Target, bacterial riboflavin kinase: MSELLTGKVQAGFGKASHWLNLFNVAYSEKLGISVFPGSLNIALDQVFDWFDARYEAHRIWFGREEYCGERDILLLPCELVSLDHRRAFLWTPTTAARDRRDPWVVEVVSDVNLRDQFGLQDGDVVEIRVSTSGIQR

Starting minibinder: RLKLKDAKTFSELQEVIERKFEEPEEENGGLDDSSFMEIYQEAKEFVASSDNLTDDDVDDIFY

Computed backbone of the complex, before any changes:
Amino acid sequence: MSELLTGKVQAGFGKASHWLNLFNVAYSEKLGISVFPGSLNIALDQVFDWFDARYEAHRIWFGREEYCGERDILLLPCELVSLDHRRAFLWTPTTAARDRRDPWVVEVVSDVNLRDQFGLQDGDVVEIRVSTSGIQR
Amino acid sequence: RLKLKDAKTFSELQEVIERKFEEPEEENGGLDDSSFMEIYQEAKEFVASSDNLTDDDVDDIFY
């Protein structure tokens, strides 16, 4: 099951990029891909609730002790439908997931530089499919 | 002109830090990892002695 999200490429650098570069080996091992040390900011057309019950089985918890980092990280696997169905992950520190000042913005990490690979410009529309599990009826 | 040492609120801290993020962009093609980490460590050191700001405030800006 999945949920389709729509957003636009946002100007500015993705803060995850620096952290993904500094801790690249640990992220790549955790996610099972060769993580590109860059992230893409997407301003969604609605608030994104990281703790929606439908995501629970899909949340990837990356504790600071696992990678010798400063904060616990939460990720969700996704597919960039409008970008050739590229496999990717949404990324956030867990504290920001509960209380982010701009809750419609998500950071996307993948195994390629998404801007270069797909010729993205700020304002380009991106469709993101997030894996979900049905709530038991 | 607000300096890091003079920041008292989250908004002031964020303003100073974001300005530091942007300064290399016009001259050097953007903020590199080394400069990012230096700014991060400087901010963490500052808040360690601050009555008004915390490690969480720094991390909210950098993450």

All structures and binding effects described here are computed predictions, not experimental measurements.

## Mutant 1: D56→Y

Binder D56, in helix 3, grazes target R71. The predicted effect of D56→Y is a decrease in binding. The mutant cannot be placed reliably on the target; losing a negative charge near the arginine may contribute.

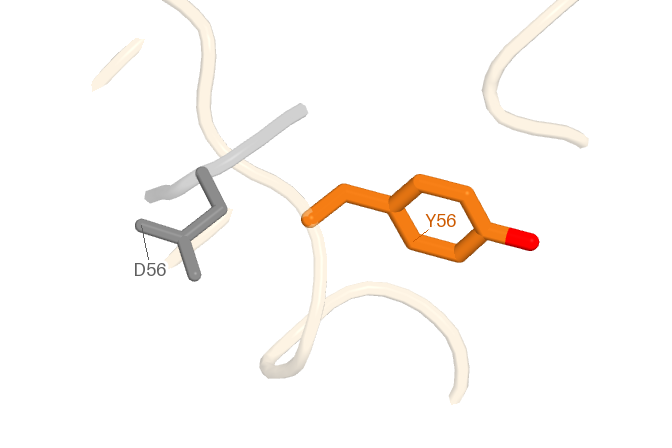
D56→Y overlaid on the earlier pose, with the old side chain gray and the new one orange; target residues, blue when drawn, are too distant here. In every panel, a dashed line is a polar contact in that particular model; the text follows the consensus of the predictions, so the two can differ.

## Mutant 2: Y40→F/F62→N

Binder Y40, in helix 2, lies against target W19 and E70, while F62, in helix 3, makes a backbone hydrogen bond to that tryptophan. With Y40→F/F62→N swapped in, the design ends up a far weaker predicted binder. No dependable pose emerges, and the cost of removing the tyrosine hydroxyl cannot be separated from that of making position 62 small and polar.

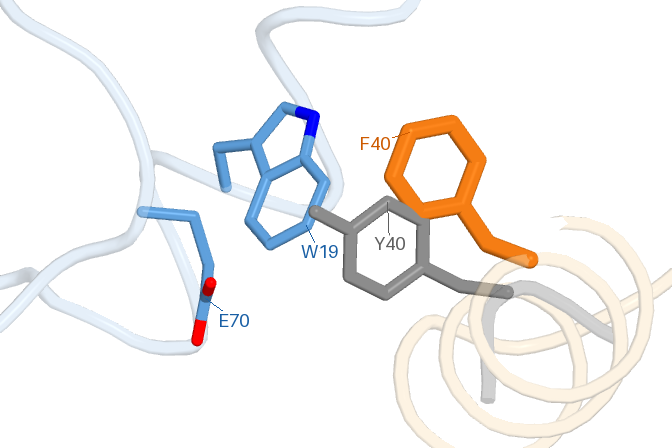
Y40→F overlaid on the earlier pose, with target W19 and E70.

## Mutant 3: D32→E/Y40→S

Binder loop residue D32 brushes target H18, and binder Y40 rests on target W19 and E70. Following D32→E/Y40→S, the design is predicted to bind much more weakly. Its placement is uncertain. Serine probably leaves the tryptophan poorly covered, although the longer acid at 32 may also matter.

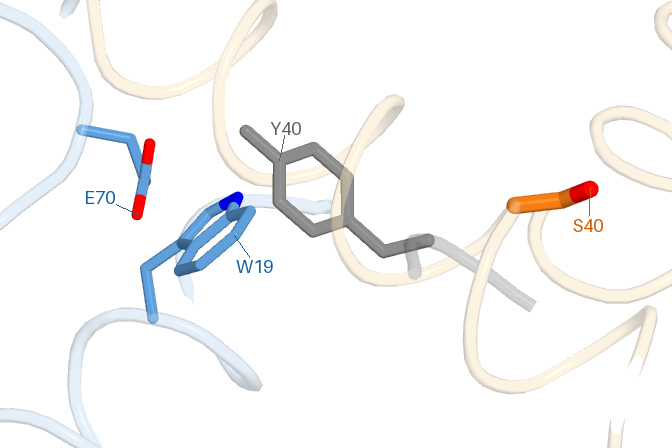
Y40→S overlaid on the earlier pose, with target W19 and E70.

## Mutant 4: Y40→V

Binder Y40, which contacts target W19 and E70, now changes alone. After Y40→V, predicted affinity is lower. The new contacts are unresolved, but valine is short, branched and less suited to a helix, and probably cannot reach as far as a ring.

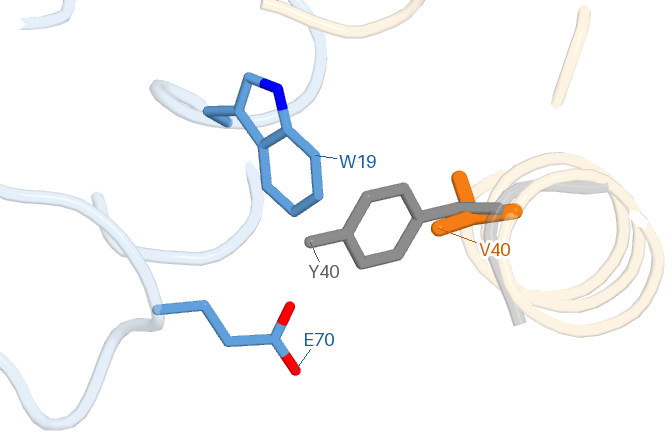
Y40→V beside target W19 and E70.

## Mutant 5: D60→G/I61→M

In binder helix 3, D60 has no stable target contact and I61 just reaches target K15. For D60→G/I61→M, the computed result is reduced binding. The pose is unreliable. Glycine may loosen the helix or methionine may fit poorly; neither change is isolated.

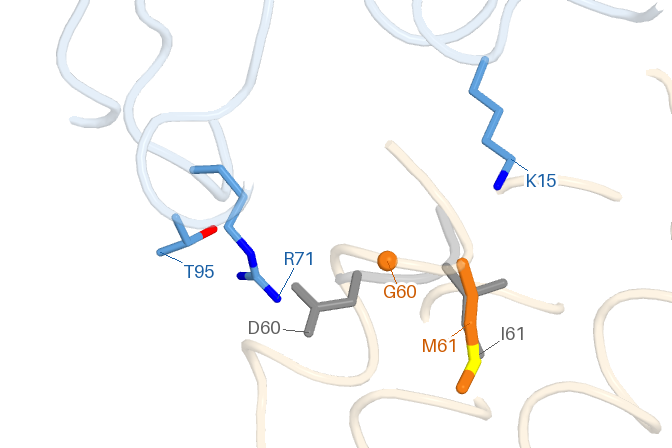
D60→G/I61→M with target K15, R71 and T95.

## Mutant 6: P24→T/Y40→H

Binder P24, in helix 1, makes no lasting target contact, whereas Y40 sits against target W19 and E70. Swapping in P24→T/Y40→H gives a stronger predicted binder, which becomes the working design.

Binder H40 keeps both partners, and T24 gains none. Histidine may suit this spot by offering a flat ring to the tryptophan and polar nitrogens to the glutamate, while replacing proline may steady helix 1. Either change could account for the gain.

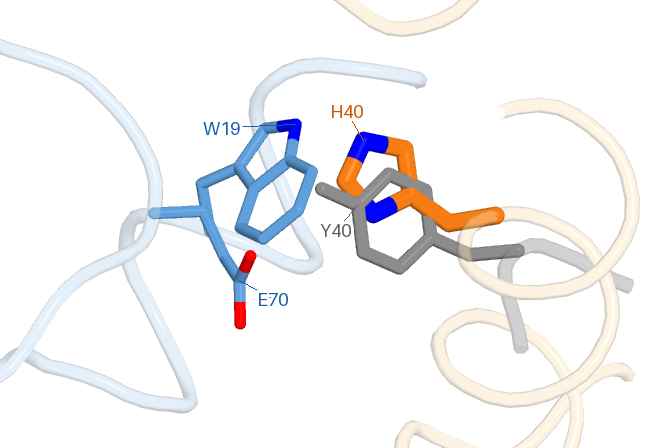
Y40→H beside target W19 and E70.

## Mutant 7: D59→L/I61→V

In helix 3 of the working design, D59 lies against target R71, forms a salt bridge with it and hydrogen-bonds to target T95. Binder I61 skims target F13 and K15. Following D59→L/I61→V, modelled binding is far weaker. No trustworthy pose is found. Leucine can make neither polar bond, a plausible cost, and shortening residue 61 may add another.

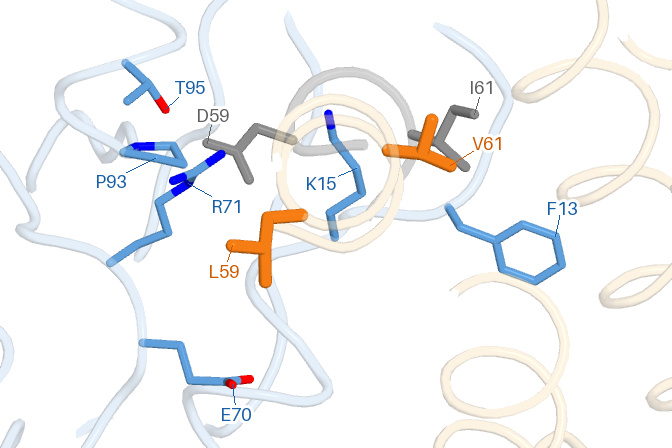
D59→L/I61→V with target residues including F13, K15, R71 and T95.

## Mutant 8: F62→L/Y63→I

Binder F62 has a backbone hydrogen bond to target W19, and the terminal Y63 nestles among target W19, R71, W91 and P93. After F62→L/Y63→I, expected affinity is much lower. The bound arrangement is unclear. Isoleucine probably matches this ring-lined surface less well than a flat tyrosine, but the leucine may share responsibility.

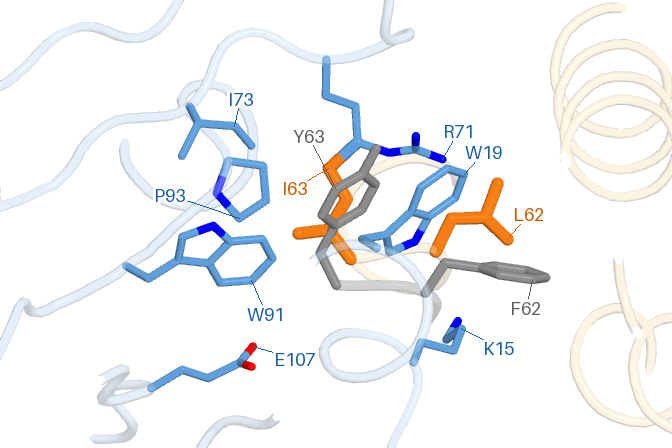
F62→L/Y63→I with target residues including W19, R71, W91 and P93.

## Mutant 9: F10→Y/F62→Q

Binder F10, in helix 1, leans on target R101, and binder F62 has its backbone bond to target W19. The predicted effect of F10→Y/F62→Q is a large decrease in binding. The mutant has no convincing pose. Both changes add polarity to hydrophobic positions, and either might disturb packing.

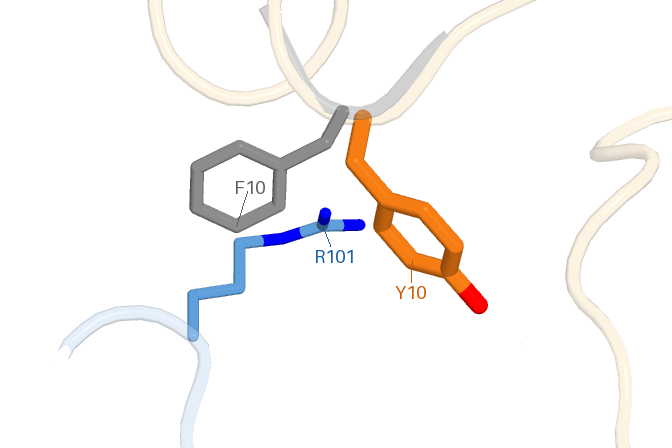
F10→Y overlaid on the earlier pose, with target R101.

## Mutant 10: D59→L

Binder D59, with its salt bridge to target R71 and hydrogen bond to target T95, changes alone. With D59→L swapped in, the design ends up a weaker predicted binder.

The pose shifts, and L59 lies against target E70 and R71 without either bond. Binder D56 gains a salt bridge and a backbone hydrogen bond to that arginine; binder D33 gains packing against target N21 but, like binder M37, loses it against target L22. The rearrangement apparently does not replace the aspartate's polar bonds. The loss is milder than in mutant 7, suggesting that I61→V adds a cost there.

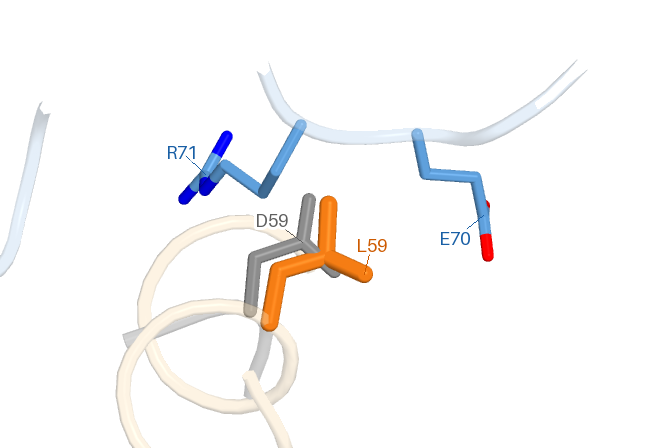
D59→L with target E70 and R71, the old binder overlaid on the new pose.

## Mutant 11: F21→I/F36→L

Binder F21, in helix 1, has no consistent target contact in the working design, while F36, in helix 2, presses against target H18 and W19. Following F21→I/F36→L, the design is expected to bind far more weakly. Its position is poorly defined. Lost ring-to-ring packing at 36 is a likely cause, though F21→I could affect the binder's own fold.

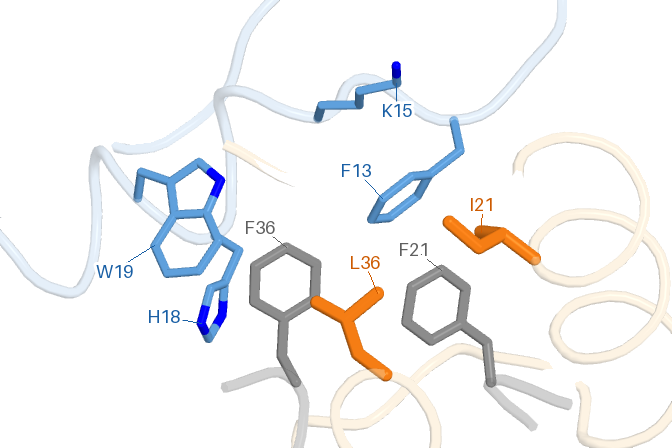
F21→I/F36→L with target F13, K15, H18 and W19.

## Mutant 12: R1→S

R1, at the binder's amino terminus, has no regular partner on the target. After R1→S, computed affinity is lower. S1 has no partner either. Elsewhere, like charges separate: binder K44 from target R71, and binder D56 from target D99. These differences do not explain the loss.

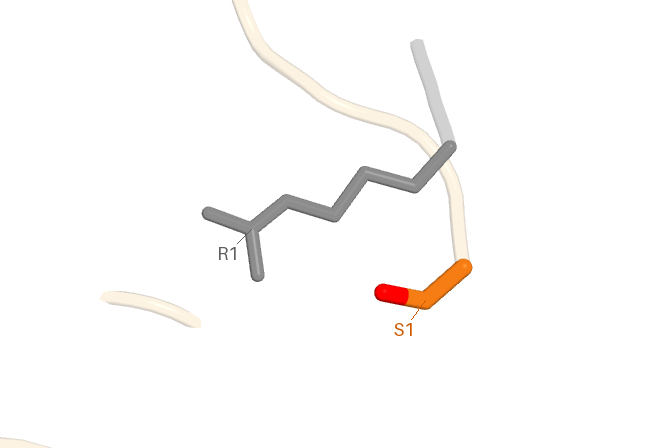
R1→S, with no target residue close enough to draw.

## Mutant 13: E25→I

Binder E25, in helix 1, does not steadily touch the target. For E25→I, the prediction is a decrease in binding. I25 likewise makes no stable contact. Binder D33 and F36 gain packing against target N21 and F13, respectively, but binder D55 loses its salt bridge to target R71. That indirect loss might outweigh the gains.

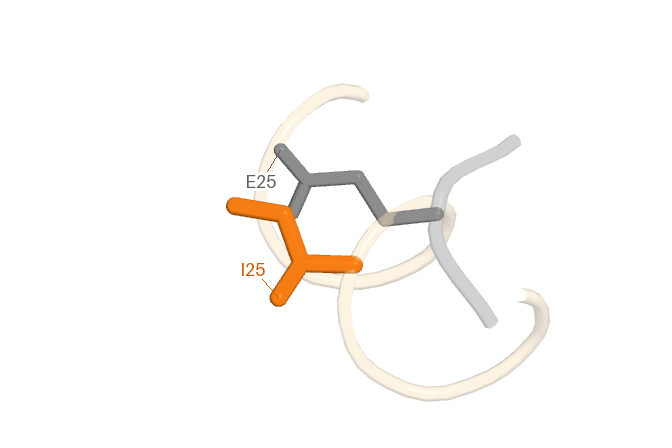
E25→I, with no target residue in drawing range.

## Mutant 14: D32→S

Binder D32 makes only glancing contact with target H18. Swapping in D32→S leaves predicted binding about level with the working design, so the change is not kept. S32 touches the histidine just as lightly, suggesting that the charge here contributes little.

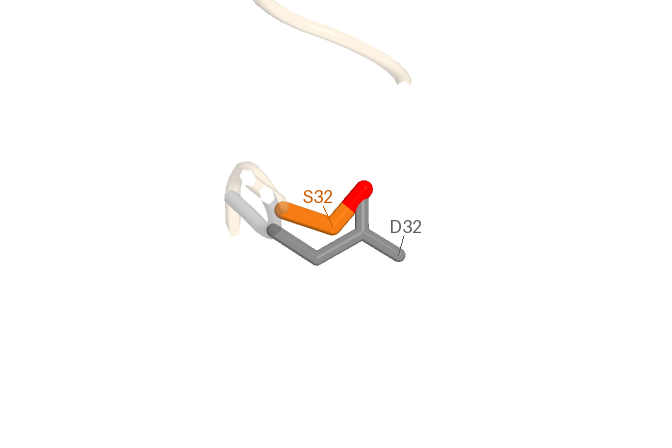
D32→S, with no target residue near enough to show.

## Mutant 15: F62→M

Binder F62, whose link to the target is the backbone hydrogen bond to W19, changes alone. Following F62→M, the binder is predicted to bind far more strongly, and this mutant becomes the working design.

M62 retains the bond. In binder helix 2, D33 now sits against target N21, Q41 hydrogen-bonds to target E70, and K44 lies along target R71. A flexible, unbranched hydrophobic side chain may let the binder settle more closely. Polar asparagine and glutamine and branched leucine lack that combination, although each appears only alongside a second change.

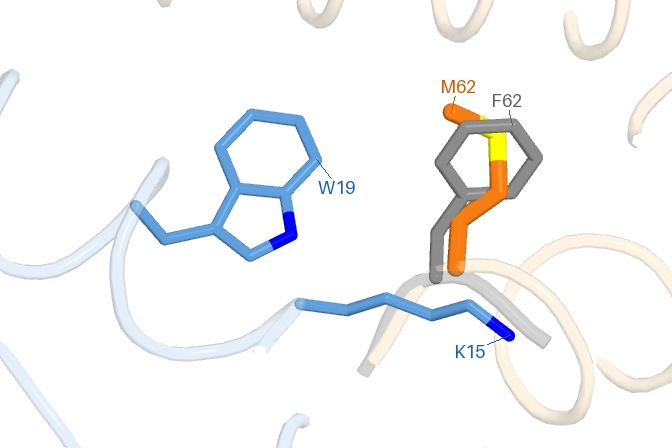
F62→M beside target K15 and W19.

## Mutant 16: D59→M

Binder D59 now rests against both target R71 and T95, keeping its salt bridge and hydrogen bond. After D59→M, predicted affinity is far lower. No reliable pose remains. Together with the leucine result, this suggests that the site needs a carboxylate more than hydrophobic bulk.

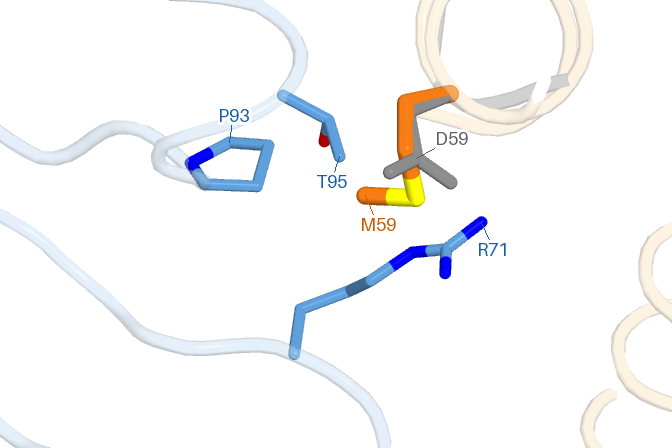
D59→M overlaid on the earlier pose, with target R71, P93 and T95.

## Mutant 17: F36→L

Binder F36 lies across target K15, H18 and W19. The computed effect of F36→L alone is a large decrease in binding. The new contacts cannot be assigned, but leucine probably lacks the broad, flat face this patch favors. This change could suffice to explain mutant 11.

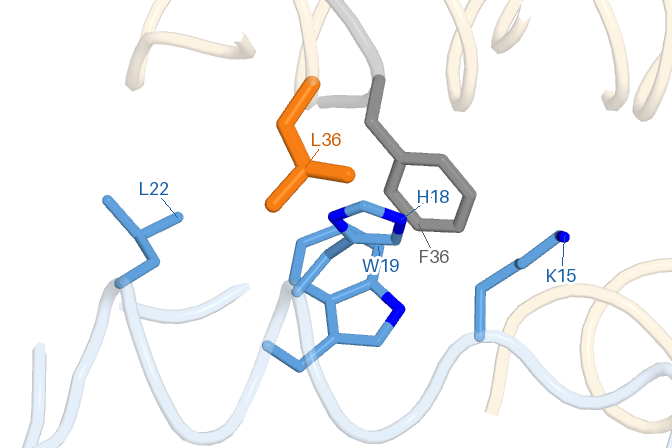
F36→L with target K15, H18, W19 and L22.

## Mutant 18: D57→P

Binder D57, in helix 3, forms a salt bridge with target R101. With D57→P swapped in, the design ends up a much weaker predicted binder. Its pose is in doubt. Proline removes the charge and may also distort a helix that carries several interface residues.

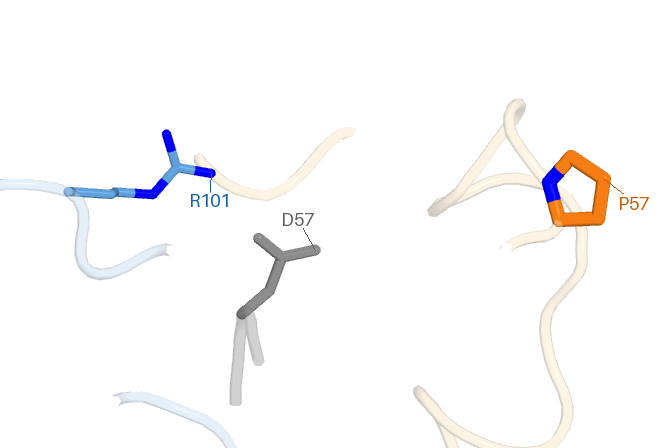
D57→P overlaid on the earlier pose, with target R101.

## Mutant 19: F10→Y/H40→S

Binder F10 contacts target R101, and binder H40 contacts target W19 and E70. Following F10→Y/H40→S, the design is modelled to bind far more weakly. It cannot be positioned with confidence. Losing the ring at 40 is an explanation consistent with mutants 3 and 4, but F10→Y, also present in mutant 9, may contribute.

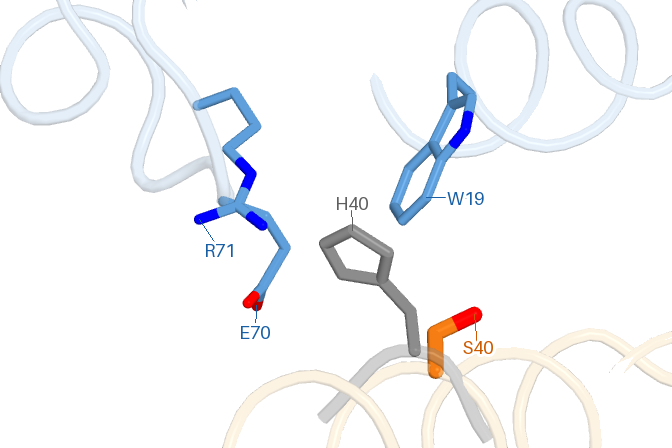
H40→S overlaid on the earlier pose, with target W19, E70 and R71.

## Final design and target preferences

The best design is mutant 15, which carries P24→T/Y40→H/F62→M. It has a confidently modelled interface and is predicted to bind far more strongly than the starting design.

Final sequence: RLKLKDAKTFSELQEVIERKFEETEEENGGLDDSSFMEIHQEAKEFVASSDNLTDDDVDDIMY

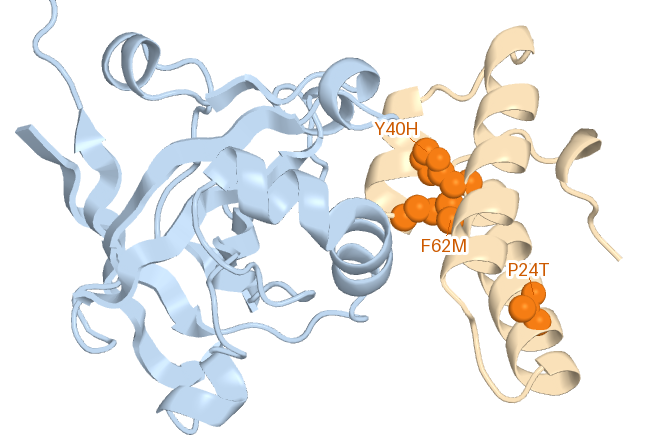
The final complex, with the target pale blue, the binder pale orange and the side chains from P24→T/Y40→H/F62→M as orange spheres.

The predictions favor a binder that surrounds target W19 from two helices. Helix 2 supplies phenylalanine at 36 and a polar ring, such as histidine, at 40. The end of helix 3 supplies flexible, hydrophobic methionine at 62, the only gain traced to a single change, followed by a tyrosine at 63 that also reaches target W91 and P93. That tyrosine is never changed alone, so its importance is inferred mainly from its contacts.

Around this center, the predictions favor acids facing the target's arginines: binder D55 and especially D59 for target R71, and binder D57 and D60 for target R101. Binder D33 adds hydrogen bonds to target H18 and N21, and binder Q41 and K44 engage target E70, although these three binder positions are not varied.

The changes to avoid are hydrophobic replacements at 59, loss of the ring at 36 or 40, tyrosine at 56 and proline at 57. Polar residues at 62 and tyrosine at 10 are suspect, but only from paired changes. Position 32 tolerates serine, yet residues outside the interface are not automatically free to vary, since R1→S and E25→I both lower predicted binding.